A nanobody against a RelE/ParE family toxin

An arginine on one of the toxin's helices marked the site, beside a run of leucine and valine side chains and the N-terminal end of the chain. The target was a type II toxin-antitoxin system RelE/ParE family toxin from a Dehalococcoidia bacterium, possibly a single domain of it, and the binder was a 118-residue nanobody. Every structure and binding outcome described here was predicted by computer rather than measured.

Target sequence: MLAEVRWTPFADSQYQALTRRFPRARAAIDGALRTIGVAGRQLPVAPNSGGLRTVETRRLASVPHLVLIFSEDSEGVFWVEEIRLLQRPAP

Starting nanobody: QVQLVESGGGLVQAGGSLRLSCVVSGSISSSSVVGWYRQAPGKQRELVAAIIDEDNALYVDSVKGRFTISKDNAKKTVYLQMNSLKPEDTADYFCNLNTFSRRNKNVWGQGTQVTVSS

Here is the predicted structure of the unmutated complex.
């Protein structure tokens, strides 16, 4: 079965703000969500993070390069904890 | 509402090929993944393949190299090309849509039977 993915209120508010500011970021973030849902357990846990995993968005023109930070709970549900900006969008 | 309709199942000799189609109707979020599952008699439903994007898909090990999942966005259709079929591939095949957003959805088709004879 594909993973269940939930959102913390903090990450959800970041998603709304990012997609309002950068409407084309929606496709990039949604692509990363698909990766979490299909293959998230195959992604390595970051060292010294207490169990956090990351997935970067695809690099797209006029879209910020982002990383989604996510965790797995005891029931195997993935939680998007935070979205961070890695690089401002290319001119 | 989203609906999924499978087609393309049937009876085929071992070593043969089939192409399953899943037509998706309704509004689809870009955070959605369409996948193929199968269920043999007396067994639990298992993931066969899921498409992440045009260049990225996940396959269960038993079908790698034999099955290919693909999509046609214009026709809103997801395909499962099944080659080198084995009797062990005999199952009811289901299309599934999973949405990985705050509005989680998990939608199933009615299934299409694949029977592989020796």
């Amino acid at each position: 079965m594909l993973a269940e993915v939930r959102w913390t209120p903090f990450a959800d508010s970041q998603y709304q703000a990012l997609t309002r500011r950068f409407p084309r970021a929606r496709a990039a973030i949604d692509g990363a969500l698909r990766t979490i849902g299909v293959a998230g357990r195959q992604l390595p846990v970051a060292p010294n993070s207490g169990g956090l995993r990351t997935v970067e968005t695809r690099r797209l023109a006029s879209v910020p390069h982002l990383v989604l930070i996510f965790s797995e709970d005891s029931e195997g549900v993935f939680w998007v904890e935070e979205i961070r900006l890695l690089q401002r969008p290319a001119p | 509402q989203v609906q999924l309709v499978e087609s393309g199942g049937g009876l085929v000799q071992a070593g043969g090929s089939l192409r399953l189609s899943c037509v998706v109707s309704g509004s689809i979020s870009s955070s959605s993944v369409v996948g193929w599952y199968r269920q043999a008699p007396g067994k639990q439903r298992e993931l066969v393949a899921a498409i992440i994007d045009e260049d990225n898909a996940l396959y269960v090990d038993s079908v790698k190299g034999r099955f290919t999942i693909s999509k046609d966005n214009a026709k809103k259709t997801v395909y499962l090309q099944m080659n080198s079929l084995k009797p062990e591939d005999t199952a009811d095949y289901f299309c599934n849509l999973n949405t990985f957003s705050r509005r989680n959805k998990n939608v199933w088709g009615q299934g299409t039977q694949v029977t592989v004879s020796s």

Numbering runs sequentially along each chain and follows no antibody scheme. In the starting model that arginine, toxin R34, met nanobody S30 and V33 from CDR1 and I52 from CDR2. CDR2 also covered toxin V38, while CDR3 set F100 against a hydrophobic patch and paired R102 with toxin D12. Framework residues Y37, L47 and W108 gathered around toxin M1 and L2. Each mutant was made from the running best and compared with it.

The first mutant, V33E/A50Y, was predicted to diminish binding greatly. Nanobody V33 had rested against toxin L2, R34 and V38, with A50 of CDR2 also against V38, and the mutant could not be placed reliably. A carboxylate among nonpolar groups or a ring in an alanine's space could each have been responsible.

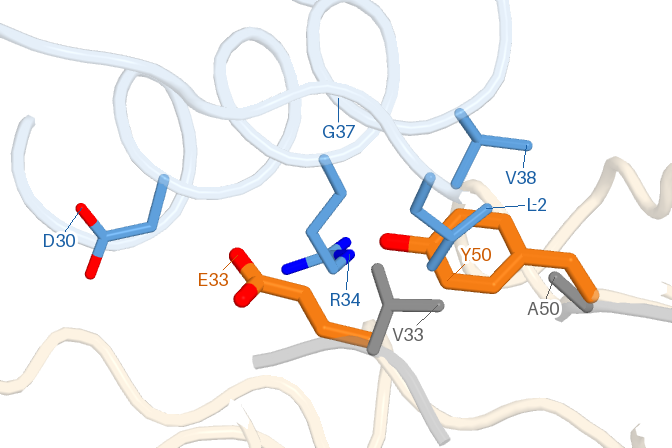
V33E/A50Y near toxin L2, R34 and V38, with old side chains in gray, new ones in orange and toxin residues in blue. Throughout, dashed lines are the polar contacts of just the one model drawn; the text counts only contacts that most of the models share.

L58W/F100Y gave a predicted gain and became the running best. In CDR2, W58 covered toxin V38 as the leucine had. In CDR3, F100 had lain among toxin L2, V5, L33 and G37; the tyrosine kept V5 and G37, reached A3 and hydrogen-bonded to its backbone. Nanobody D55 also acquired a salt bridge to toxin R58. Tyrosine plausibly suited a greasy patch edged by exposed backbone, although neither mutation was tried alone.

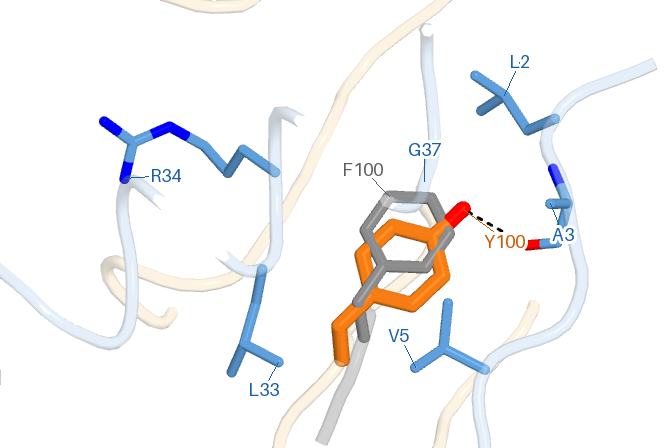
F100Y among toxin L2, A3, V5, L33 and G37.

With S30L, predicted affinity decreased sharply. This CDR1 serine had hydrogen-bonded to toxin D30 and made a backbone hydrogen bond with R34, whereas the leucine version found no convincing binding mode. Leucine has no hydroxyl to offer an aspartate, and its bulk probably fitted poorly at this polar spot.

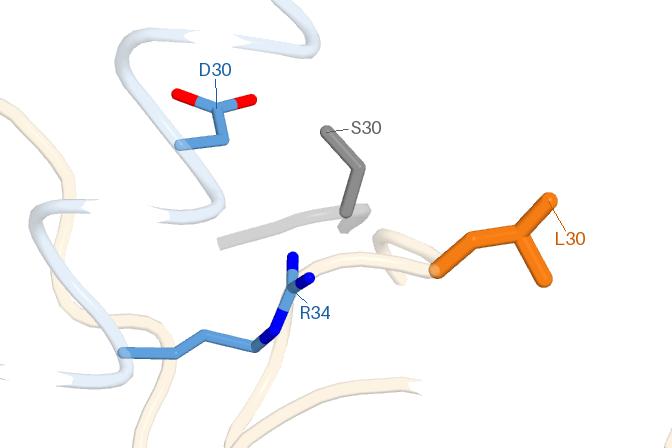
S30L beside toxin D30 and R34.

Y100E brought a large predicted loss. The tyrosine had lain over toxin A3, V5 and G37 while bonding to the A3 backbone, and with glutamate the complex became uncertain. The likely cost was losing the ring and pushing a charge onto a largely nonpolar surface.

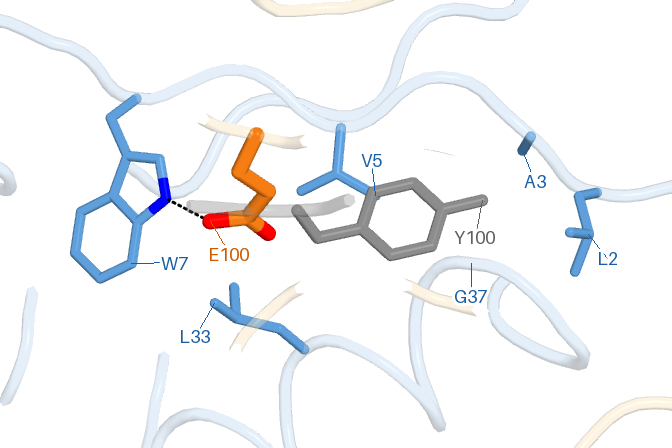
Y100E with toxin A3, V5, W7 and G37.

S101F, next door in CDR3, was predicted to diminish binding. Where serine had only grazed toxin W7, phenylalanine leaned on both W7 and Y15. Nanobody N104 picked up toxin E4, but R102 lost its contact with toxin D12. The new aromatic contacts may therefore have come at a neighbour's expense.

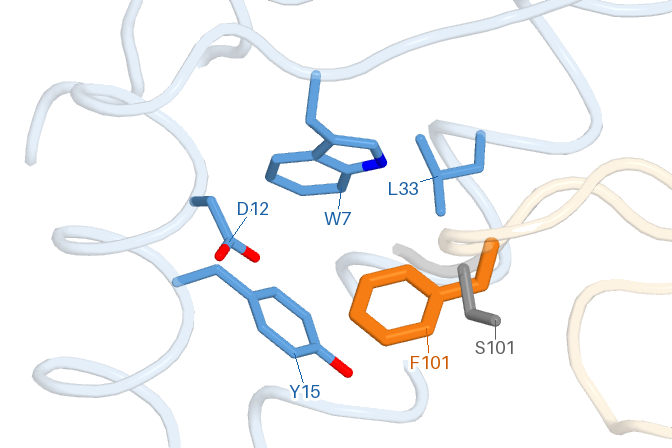
S101F near toxin W7, D12 and Y15.

A large predicted loss followed from V33T. Threonine kept the valine's contacts with toxin L2 and V38 but gave up R34. Nanobody Y100 now touched that arginine and lost its hydrogen bond to toxin A3. Since threonine and valine are nearly the same shape, the result suggested that polarity was unwelcome here, perhaps because it unsettled the tyrosine.

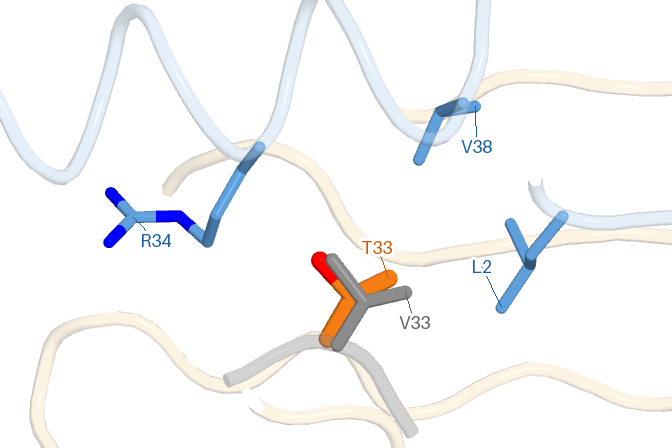
V33T against toxin L2, R34 and V38.

For S32I/A50K, predicted affinity decreased steeply. Nanobody S32 in CDR1 had only brushed toxin R34, and A50 had sat against toxin V38; no dependable arrangement emerged for the mutant. A long, charged lysine seemed a poor partner for that valine, but the isoleucine could equally have contributed.

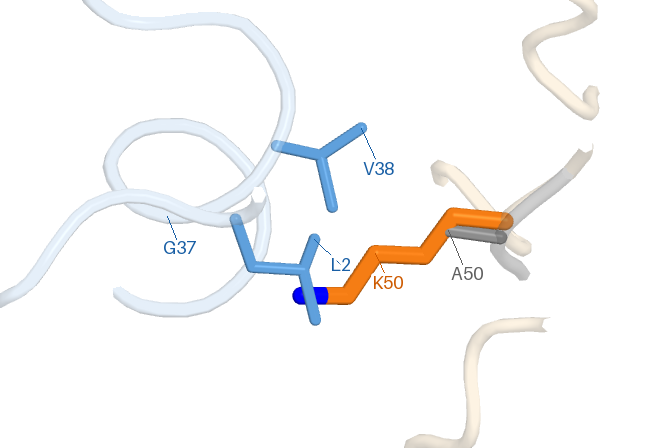
A50K near toxin L2, G37 and V38.

S30P/R102G was predicted to diminish binding severely. It removed the serine that bonded to toxin D30 and R34, along with the arginine lying against toxin D12, and left the nanobody's placement in doubt. Proline restricts a backbone and glycine loosens one, so either loop might also have changed shape.

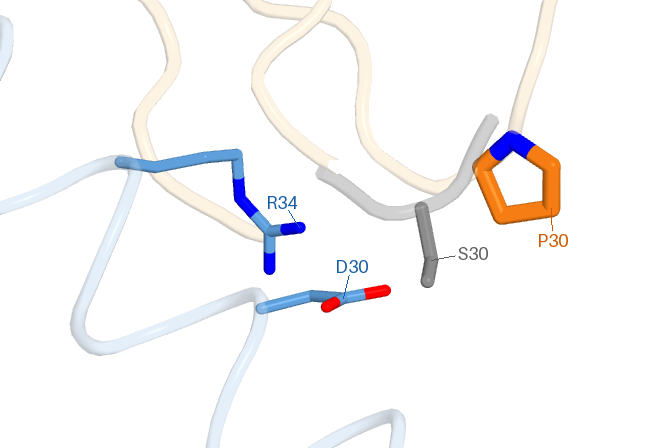
S30P beside toxin D30 and R34.

S101T was predicted to boost binding and was carried forward. The serine's glancing contact with toxin W7 gave way to threonine resting on Y15, and nanobody R102 now lay against W7. The salt bridge from nanobody D55 to toxin R58 disappeared. Set beside S101F, this suggested that a modest increase in size could reach the toxin's tyrosine without dislodging the next residue in the loop.

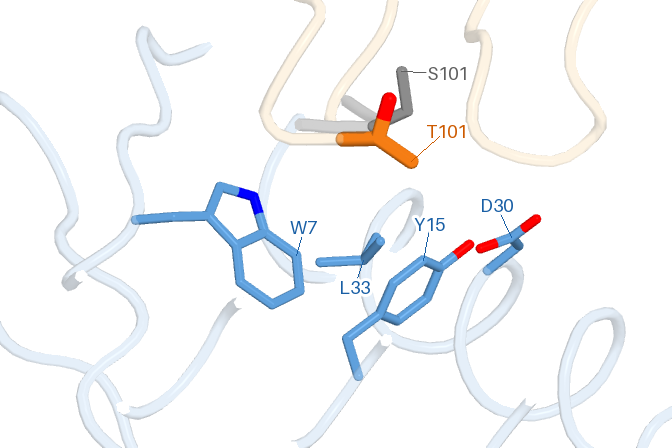
S101T among toxin W7, Y15, D30 and L33.

Predicted affinity decreased with D53S. In the running best this CDR2 aspartate formed a salt bridge with toxin R34, having paired with R58 in the starting model, and serine made no lasting contact. Nanobody S30 also let go of toxin D30 and R34, while Y100 gained toxin L33 and R34 and T101 gained D30. Those additions apparently did not make up for the lost polar interactions.

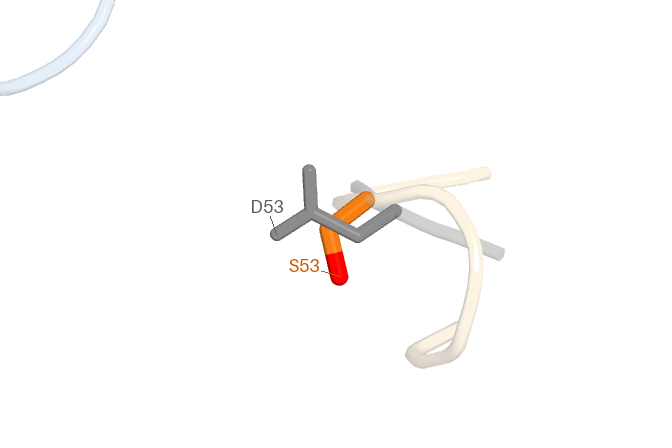
D53S in the nanobody, with no toxin residue close enough to be drawn.

S32A produced a large predicted loss. Serine and alanine alike only skimmed toxin R34, so the contacts did not explain it. The hydroxyl may have helped to hold CDR1 in shape, but that is conjecture.

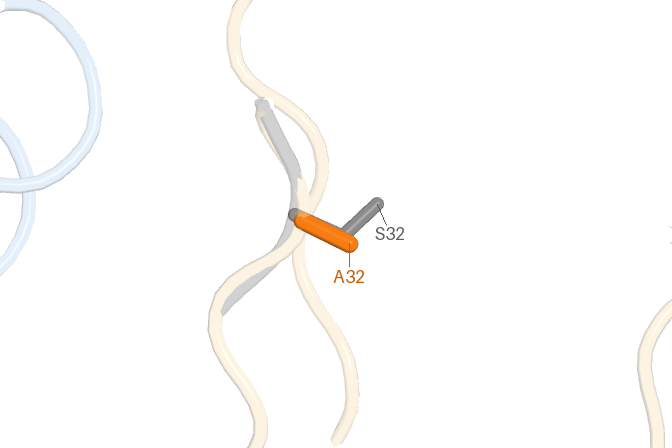
S32A in the nanobody, with no toxin residue near enough to show.

I52F/Y100W was predicted to diminish binding substantially. Nanobody I52 had lain against toxin R34 and V38, with a backbone hydrogen bond to R34. Y100 had covered toxin V5 and G37, bonded to A3 and, by this stage, made a backbone hydrogen bond with W7. The mutant had no trustworthy fit. Either larger ring might have crowded the interface, and tryptophan also lacks the tyrosine's hydroxyl.

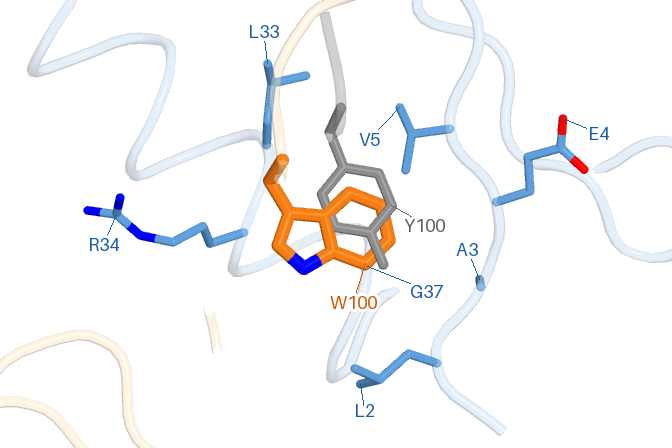
Y100W among toxin A3, V5, L33, R34 and G37.

A50V led to a predicted loss. The alanine had touched toxin V38, whereas valine met L2 instead. As with D53S, nanobody S30 released toxin D30 and R34, and Y100 and T101 made new contacts along that helix. Even a little extra bulk here seemed enough to alter how the nanobody sat.

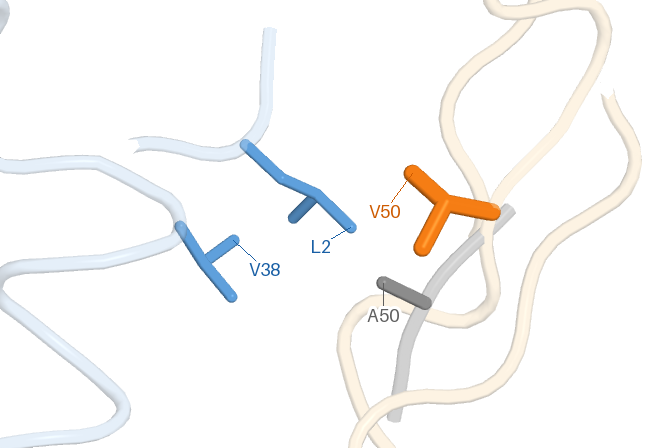
A50V with toxin L2 and V38.

With S32F, predicted affinity decreased markedly. The ring had no more than the serine's marginal contact with toxin R34. Nanobody S31 gained a hydrogen bond to that arginine and Y100 gained toxin L33 and R34, while S30 lost its hold on toxin D30 and R34. With both alanine and phenylalanine faring badly, size alone was an unlikely explanation, and a role for serine within the loop looked more plausible.

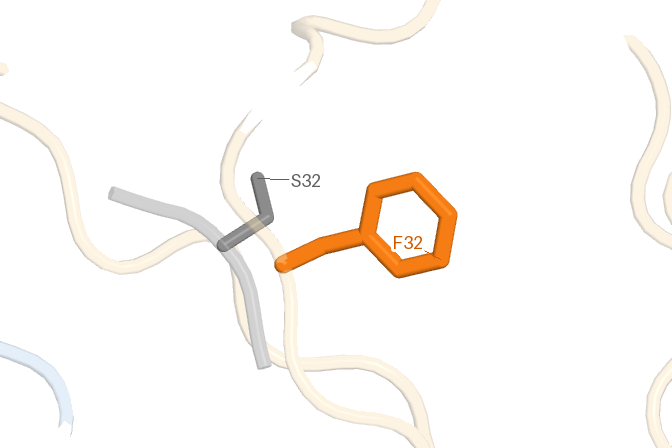
S32F in the nanobody, with no toxin residue within drawing distance.

S32H/Y100W gave a large predicted loss. The serine's light touch on toxin R34 and the tyrosine's contacts with toxin A3, V5, W7 and G37 were replaced by a complex too uncertain to interpret. Position 32 had already proved sensitive on its own, so the tryptophan could not be singled out.

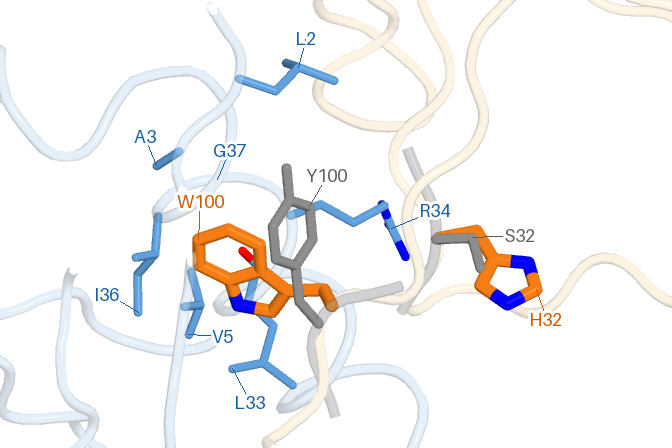
S32H/Y100W near toxin A3, V5, L33, R34 and G37.

Predicted affinity increased with N98K/R102Y/N104S, which became the running best. Nanobody R102 had lain against toxin W7 and formed a salt bridge with D12. Tyrosine instead nestled against W7, D12 and Y15, hydrogen-bonded to D12 and Q16, and made a backbone hydrogen bond with W7. The other CDR3 changes reduced contact: N98 had rested on toxin L2 but K98 only brushed L2 and A3, and S104 lost the asparagine's faint contact with toxin V5.

The nanobody also shifted. Its I52 and W58 reached toxin M1, and S32 made a backbone hydrogen bond with toxin R34 as S30 left D30 and R34. An aromatic ring with a polar tip looked well matched to the mixed surface around toxin W7, but the gain belonged to the three mutations together.

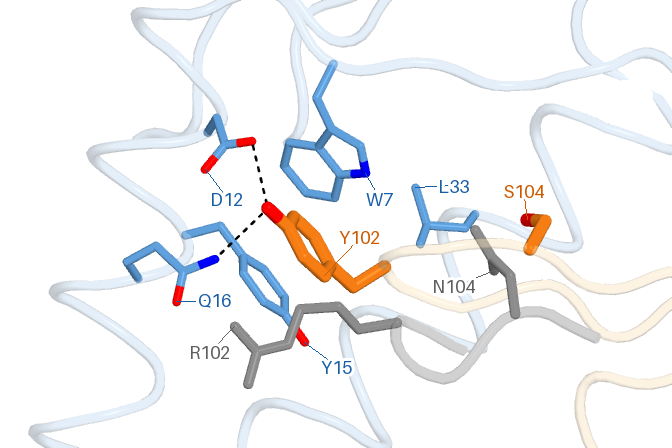
R102Y/N104S with toxin W7, D12, Y15 and Q16.

I52V/W58V was predicted to diminish binding strongly. Nanobody V52 retained the backbone hydrogen bond with toxin R34 and the contact with V38, but no longer reached M1. V58 still touched that methionine, as the tryptophan had. Two smaller side chains probably covered this hydrophobic corner less fully, though their shares of the loss could not be separated.

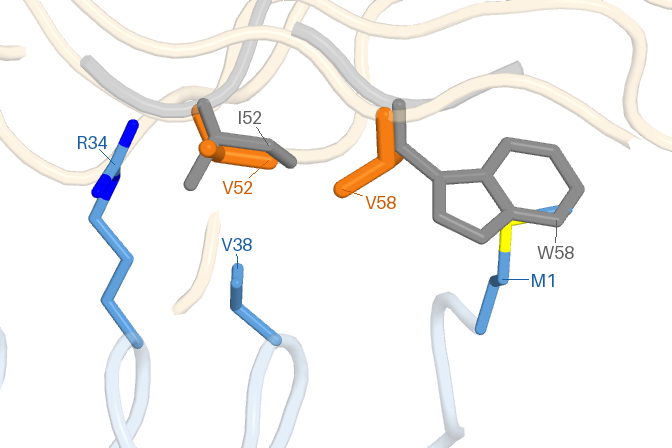
I52V/W58V beside toxin M1, R34 and V38.

The best design overall carried L58W/N98K/F100Y/S101T/R102Y/N104S. It showed a large predicted gain over the starting nanobody, and its interface was modelled with confidence.

Final nanobody: QVQLVESGGGLVQAGGSLRLSCVVSGSISSSSVVGWYRQAPGKQRELVAAIIDEDNAWYVDSVKGRFTISKDNAKKTVYLQMNSLKPEDTADYFCNLKTYTYRSKNVWGQGTQVTVSS

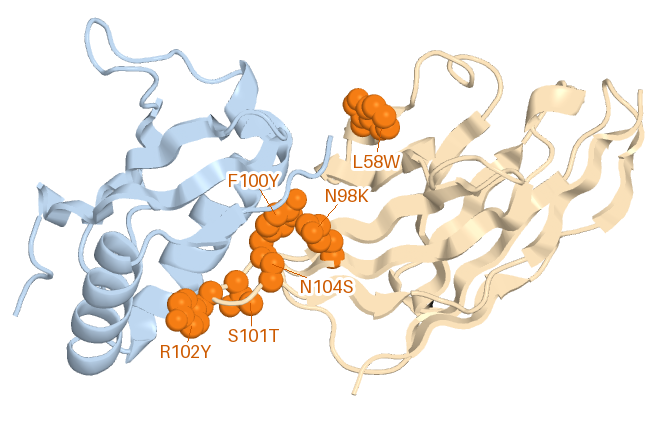
The whole final complex, with the toxin in pale blue, the nanobody in pale orange and side chains that differ from the start as orange spheres.

Taken together, the predictions favored a CDR3 with two tyrosines flanking a small residue. Nanobody Y100 covered toxin V5, L33, R34 and G37 while bonding to the A3 backbone, T101 ended up hydrogen-bonded to toxin D30, and Y102 engaged toxin W7, D12, Y15 and Q16. Both tyrosines arrived with other mutations, so the case for them rested partly on their contacts. Around toxin M1, L2 and V38, the models favored nonpolar cover from nanobody V33, L47, I52 and W58, with alanine at position 50. Near toxin D30 and R34, they preferred serines at nanobody positions 30 and 32 and an aspartate at 53, although the contacts of S30 were absent from the best design.

The single mutations argued against polarity at nanobody position 33, an acid at 100, a large ring at 101, added bulk at 30 or 50, removing the charge at 53 and replacing the serine at 32. Shrinking 52 and 58 together was also disfavored. New contacts did not by themselves raise predicted affinity, and a residue that scarcely met the toxin could still be one to keep.